# Mutating a nanobody against a DUF1902 protein

The target was a DUF1902 domain-containing protein from Burkholderiales: MTDGDDDDDGDVAHADDSVPDIIESPLSQQVTRHGVTVRIEIYGDSHDRWILEVVDAENASHVWEEHFETDQQALDEALRALDEEPLEFFGRITQQPLN

The starting nanobody was: EVQLVESGGGLVQPGGSLRLSCAASGFFFDKYDGIHWVRRAPGKGEELVARLIILFGITYYADSVKGRFTISADISKNTAYLQMNSLRVEDTAVYYCARATLRHGPRRVVWEQEHWGQGTLVTVSS

A model of the two together, with the target as the first chain:
Amino acid sequence: MTDGDDDDDGDVAHADDSVPDIIESPLSQQVTRHGVTVRIEIYGDSHDRWILEVVDAENASHVWEEHFETDQQALDEALRALDEEPLEFFGRITQQPLN
Amino acid sequence: EVQLVESGGGLVQPGGSLRLSCAASGFFFDKYDGIHWVRRAPGKGEELVARLIILFGITYYADSVKGRFTISADISKNTAYLQMNSLRVEDTAVYYCARATLRHGPRRVVWEQEHWGQGTLVTVSS
């Protein structure tokens, strides 16, 4: 089937250097599992483009390359990734810290 | 050899200001790097105070320092900064600068703290 159309491919001729103020979504939140806390940070602009970042327990910043149309979609992806990749975000029990 | 050297700490009264510097050697900061400032107070764990992802121009500040601290970088001087204003006693800590380097994943990029400085002590006391 080849009818996978979406509205992401729209051509709009307008200024390309407009960078509006970044706002933080109220959906930004912390998630704690087994005593380890990560931060879900969701930032948007006035053009419905939301950036998803998760700061893991070792302070690494994981920034998704795609932008999301809603902050809820960004949150849903963050929660999916935390569930499916727990070692990536919450660390390993036996790993020693870097010095 | 990669090194980060923090400086600018010291003893300051509440309400005062300090500017911390983080000078890099053995590598050059570029637009793909992240810069993190982390602090550790006595008896407390690490707190990410500020973060700059240079490529996206995105800054993060802990709630405890928003409006008082400013992170920046001067690539031409290979140095990152943390301007700390309106200092409070609870800001007393050793402040560490970390370079976060980029790693690619399937749907996202990850800035991991790869190199740490030795820290600079900030004491806020009357």

The site centered on target strands carrying Tyr43, Glu53 and Ser61 through Trp64, flanked by the helical residues Glu85, Glu88 and Phe89. The nanobody's CDR3 loop paired backbone to backbone with target Ser61, Val63 and Glu65, while CDR2 faced target Tyr43 and Glu53. Numbering is sequential along each chain and follows no antibody scheme.

All structures and binding outcomes here were predicted by a model, and none was measured experimentally. Each step mutated the baseline, meaning the best nanobody up to that point.

## Step 1: Ile58Phe and Arg103Lys

Ile58 in CDR2 grazed target Tyr43 and Ile51, and Arg103 in CDR3 formed a salt bridge with target Glu88. The double mutant came out behind in the prediction and was dropped. It could not be placed reliably, so either the bulkier ring or lysine's different geometry may have been responsible.

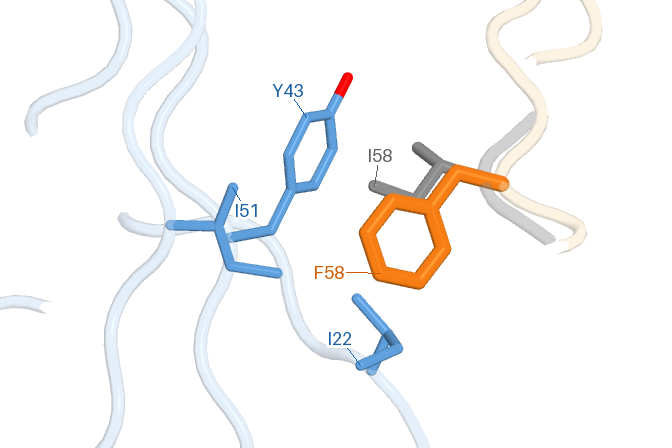
Ile58Phe laid onto the baseline pose, with the old side chain gray, the new one orange and target Ile22, Tyr43 and Ile51 blue. In every panel, a dashed line is a polar contact in that particular model; the text follows the consensus of the predictions, so the two can differ.

## Step 2: Arg51His and Arg108Tyr

Arg51 in CDR2 hydrogen-bonded to target Tyr43 and paired with Glu53. Arg108 in CDR3 lay against target Trp64 and Phe89 and paired with Glu85. These mutations were predicted to strengthen binding greatly, and both entered the baseline.

His51 hydrogen-bonded to target Glu53. Tyr108 nestled among target His62, Val63, Trp64 and Phe89 and hydrogen-bonded to Glu85, while binder Phe56 gained contact with target Val63. Tyrosine plausibly suited this aromatic patch with its acidic rim, although neither mutation was tested alone.

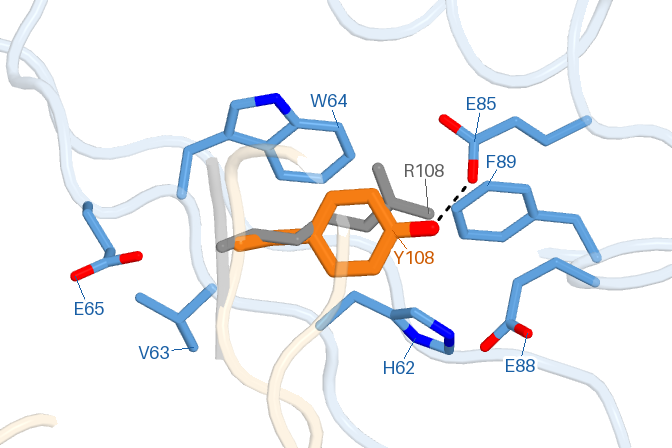
Arg108Tyr among target His62, Trp64, Glu85 and Phe89.

## Step 3: Ile58Gly and Tyr108Asn

Ile58 lightly touched the target strands, and Tyr108 occupied the aromatic patch. Replacing both was predicted to destabilize the complex severely, so the baseline stood. No dependable pose emerged, but both mutations removed nonpolar surface, which probably cost packing.

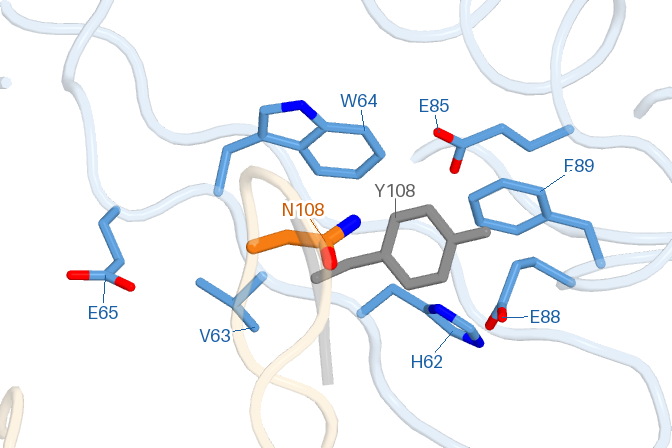
Tyr108Asn with target His62, Trp64, Glu85 and Phe89.

## Step 4: His51Phe and Arg103Gly

His51 and Arg103 engaged target Glu53 and Glu88, respectively. This variant fell far behind the baseline in the prediction. Its placement was uncertain, perhaps because neither new side chain could offer a carboxylate a hydrogen bond or an opposite charge.

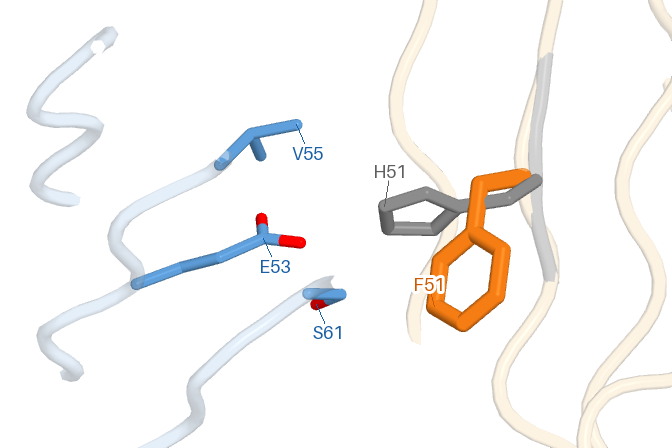
His51Phe laid onto the baseline pose near target Glu53, Val55 and Ser61.

## Step 5: His51Asn and Val110Ser

His51 bonded to target Glu53, while Val110 in CDR3 rested on target His62. Predicted binding diminished sharply, and the pair was discarded. With no trustworthy structure, the cause remained open: asparagine may have fallen short of its partner, or serine may have packed poorly.

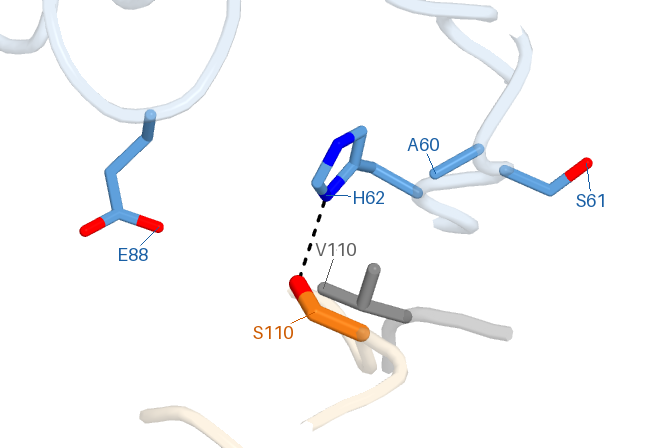
Val110Ser beside target Ala60, Ser61, His62 and Glu88.

## Step 6: Trp111Ser and Glu112Tyr

In CDR3, Trp111 paired with the backbone of target Ser61 and covered Val63, and Glu112 sat near the like-charged target Glu88. The mutations were predicted to weaken binding greatly and were not kept. The model found no reliable arrangement. Losing the indole may have outweighed any relief of charge repulsion.

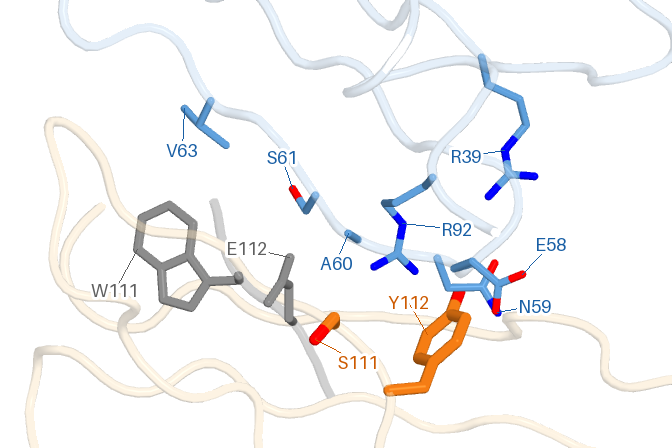
Trp111Ser and Glu112Tyr laid onto the baseline pose near target Ala60, Ser61 and Val63.

## Step 7: Phe56Asn

Phe56 in CDR2 leaned on target Val63. Asparagine was predicted to destabilize the complex, so phenylalanine stayed. Asn56 made no lasting contact, and the pose shifted, bringing binder Asp63 near the like-charged target Glu24. The ring had probably helped seat CDR2 through hydrophobic contact.

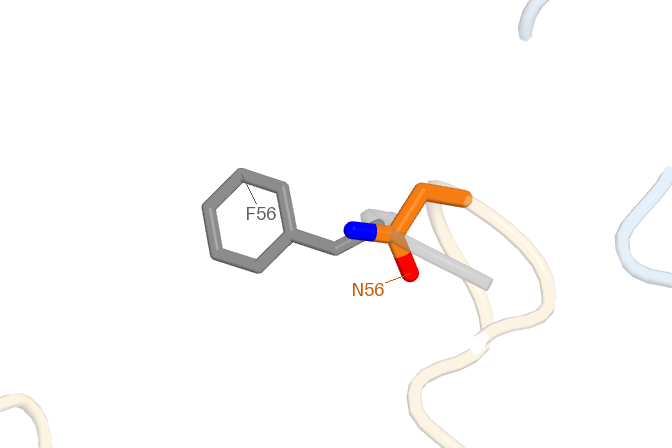
Phe56Asn, with the previous nanobody laid onto the new pose.

## Step 8: Ile53Asn and Val110Gln

Ile53 in CDR2 skimmed target Glu53, Ser61 and Val63, and Val110 contacted target His62. The variant came out far behind in the prediction and was set aside. It lacked a credible pose. Both mutations put amides in place of branched hydrocarbons, possibly burying polar groups without partners.

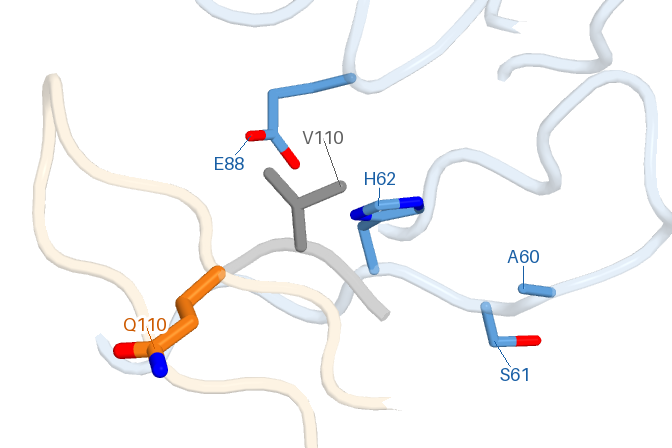
Val110Gln beside target Ala60, Ser61, His62 and Glu88.

## Step 9: Arg103Ile

Arg103, the partner of target Glu88, was now mutated alone. A large weakening of binding was predicted, and arginine was retained. Ile103 found no stable contact. Binder Ile58 settled onto target Tyr43, and binder Glu112 no longer lay near target Glu88, but neither change compensated, suggesting that the salt bridge mattered.

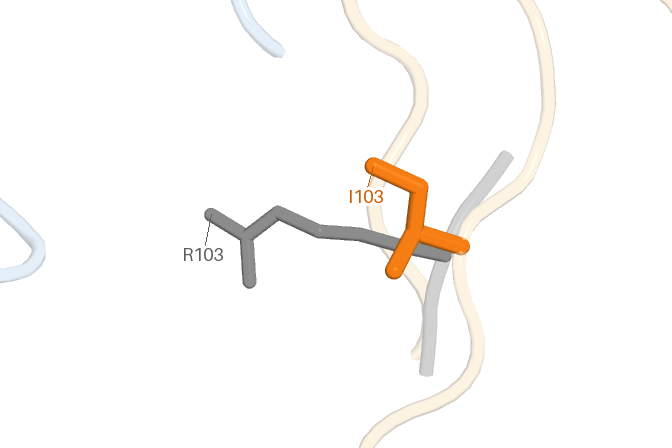
Arg103Ile, with the previous nanobody laid onto the new pose.

## Step 10: His51Arg and Trp111Tyr

His51 bonded to target Glu53, and Trp111 engaged target Ser61 and Val63. Together the mutations were predicted to diminish binding, leaving the baseline unchanged.

Tyr111 preserved the backbone bond and touched both target residues. Arg51 formed a salt bridge with target Glu53 and a hydrogen bond to Ser61 but approached target Arg39, and binder Tyr60 lost its packing against target Glu41. Either repulsion between the arginines or the smaller ring could explain the decline.

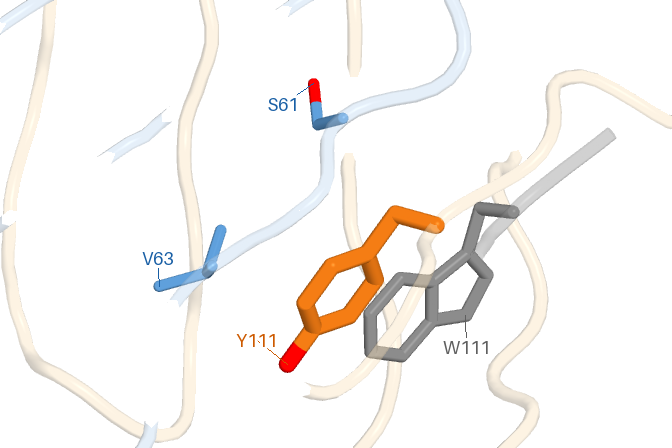
Trp111Tyr against target Ser61 and Val63.

## Step 11: Trp111Thr

This time only Trp111, which covered target Val63, was replaced. Threonine was predicted to destabilize the complex severely and was rejected. No pose was convincing. Since threonine can make the same backbone bonds, the loss probably lay with the large aromatic side chain.

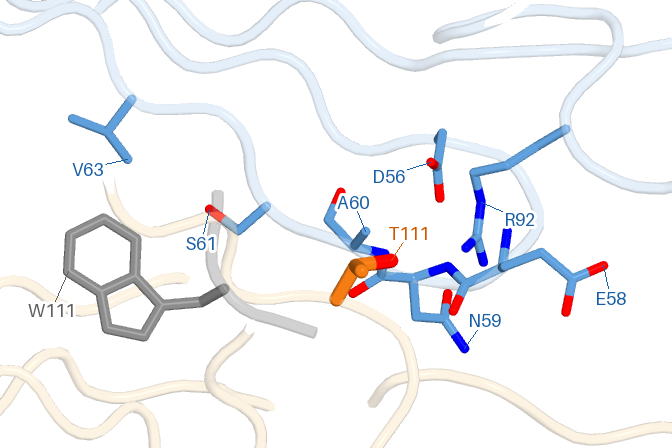
Trp111Thr laid onto the baseline pose near target Asn59, Ser61 and Val63.

## Step 12: Arg107Tyr and Val109Leu

In CDR3, Arg107 bonded to the backbone of target Glu65 and paired with Glu66 and Glu77, but lay near target Arg80. Val109 bonded to the backbone of target Val63 and touched Glu65. The variant came out far ahead in the prediction and became the baseline.

Both backbone bonds survived. Tyr107 gave up the salt bridges and packed against target Trp64, while Leu109 repeated valine's contacts. Aromatic packing and reduced repulsion were plausible causes, although leucine's share was not isolated.

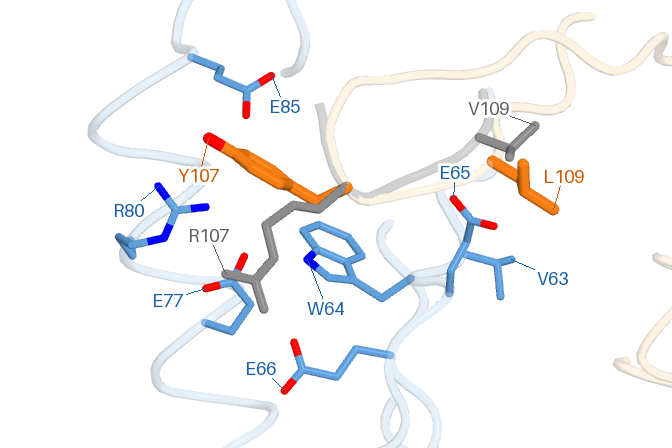
Arg107Tyr and Val109Leu with target Val63, Trp64, Glu65, Glu77 and Arg80.

## Step 13: Ile54Arg

Ile54 in CDR2 had no consistent target contact. Arginine was predicted to boost binding and was carried forward. It formed a salt bridge with Asp17 in a target loop. The pose also shifted, bringing binder Phe56 against target Glu65 and binder Ile58 against target Ile51 and Glu53. The gain could have reflected the charge pair, the repacking or the removal of an unpartnered hydrophobic group.

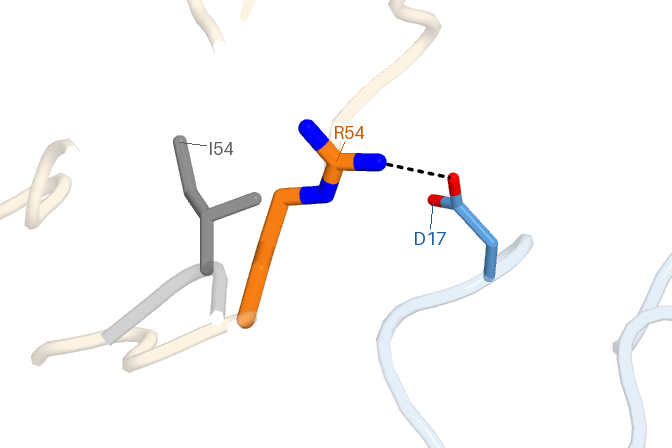
Ile54Arg near target Asp17.

## Step 14: Arg103His and Tyr107Arg

Arg103 paired with target Glu88. Tyr107 engaged target Trp64 and Glu65 and by now also hydrogen-bonded to Arg80 and Glu85. Predicted binding weakened, and neither mutation was kept.

His103 held no steady contact. Arg107 formed salt bridges with target Glu77 and Glu85 but sat near Arg80, without the former packing or backbone bond. Either position could have contributed.

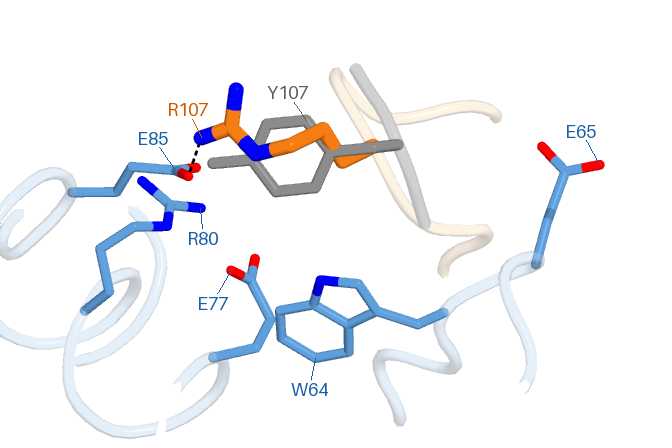
Tyr107Arg among target Trp64, Glu65, Glu77, Arg80 and Glu85.

## Step 15: Arg54Ser

Arg54 paired with target Asp17. Serine came out about level in the prediction, so the baseline kept arginine. Ser54 made no persistent contact, which suggested that the salt bridge was dispensable and that step 13 had owed more to removing isoleucine.

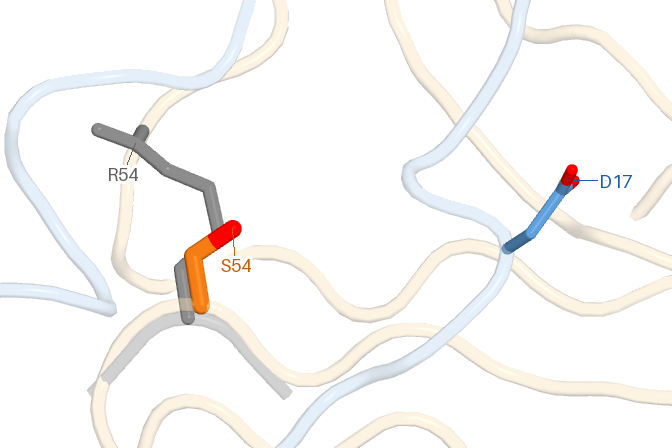
Arg54Ser near target Asp17.

## Step 16: Leu109Ile and Val110Ile

Leu109 bonded to the backbone of target Val63 and touched Glu65, while Val110 rested on target His62. Predicted binding was essentially unchanged, and the baseline stood. Both isoleucines reproduced those contacts, so these positions appeared to tolerate similar aliphatic shapes.

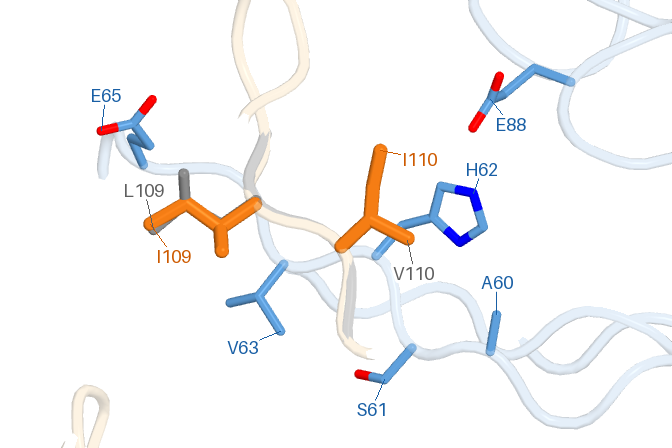
Leu109Ile and Val110Ile along target His62, Val63 and Glu65.

## The resulting design

The best design came from step 13 and carried Arg51His, Ile54Arg, Arg107Tyr, Arg108Tyr and Val109Leu. It finished far ahead of the starting nanobody in the prediction, with a confidently modelled interface.

Its sequence was: EVQLVESGGGLVQPGGSLRLSCAASGFFFDKYDGIHWVRRAPGKGEELVAHLIRLFGITYYADSVKGRFTISADISKNTAYLQMNSLRVEDTAVYYCARATLRHGPYYLVWEQEHWGQGTLVTVSS

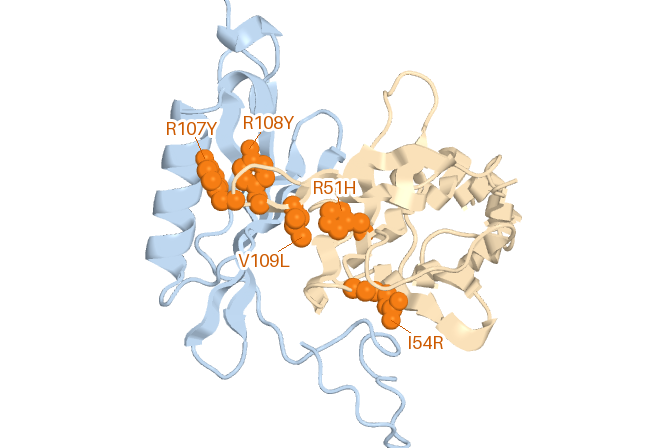
The final complex, with the target pale blue, the nanobody pale orange and side chains that differ from the start as orange spheres.

## What this target wants from a binder

The predictions favored a CDR3 that paired with the target backbone through binder positions 107, 109 and 111. The best design placed tyrosines at 107 and 108, where they could both pack against target Trp64 and hydrogen-bond to Glu85, and branched aliphatic residues at 109 and 110. Single mutations supported a large aromatic side chain at 111 and arginine at 103, opposite target Glu88.

In CDR2, the predictions favored phenylalanine at 56 and a polar residue, not necessarily charged, at 54. Histidine at 51, facing target Glu53, and isoleucines at binder positions 53 and 58 had support only from paired mutations.

Variants that put small or polar side chains at the packing positions consistently came out behind in the prediction. Nor did the acidic surface reward arginine everywhere: at binder positions 51 and 107 it could approach the target's own arginines, and both of the largest predicted gains came with salt bridges exchanged for packing and hydrogen bonds.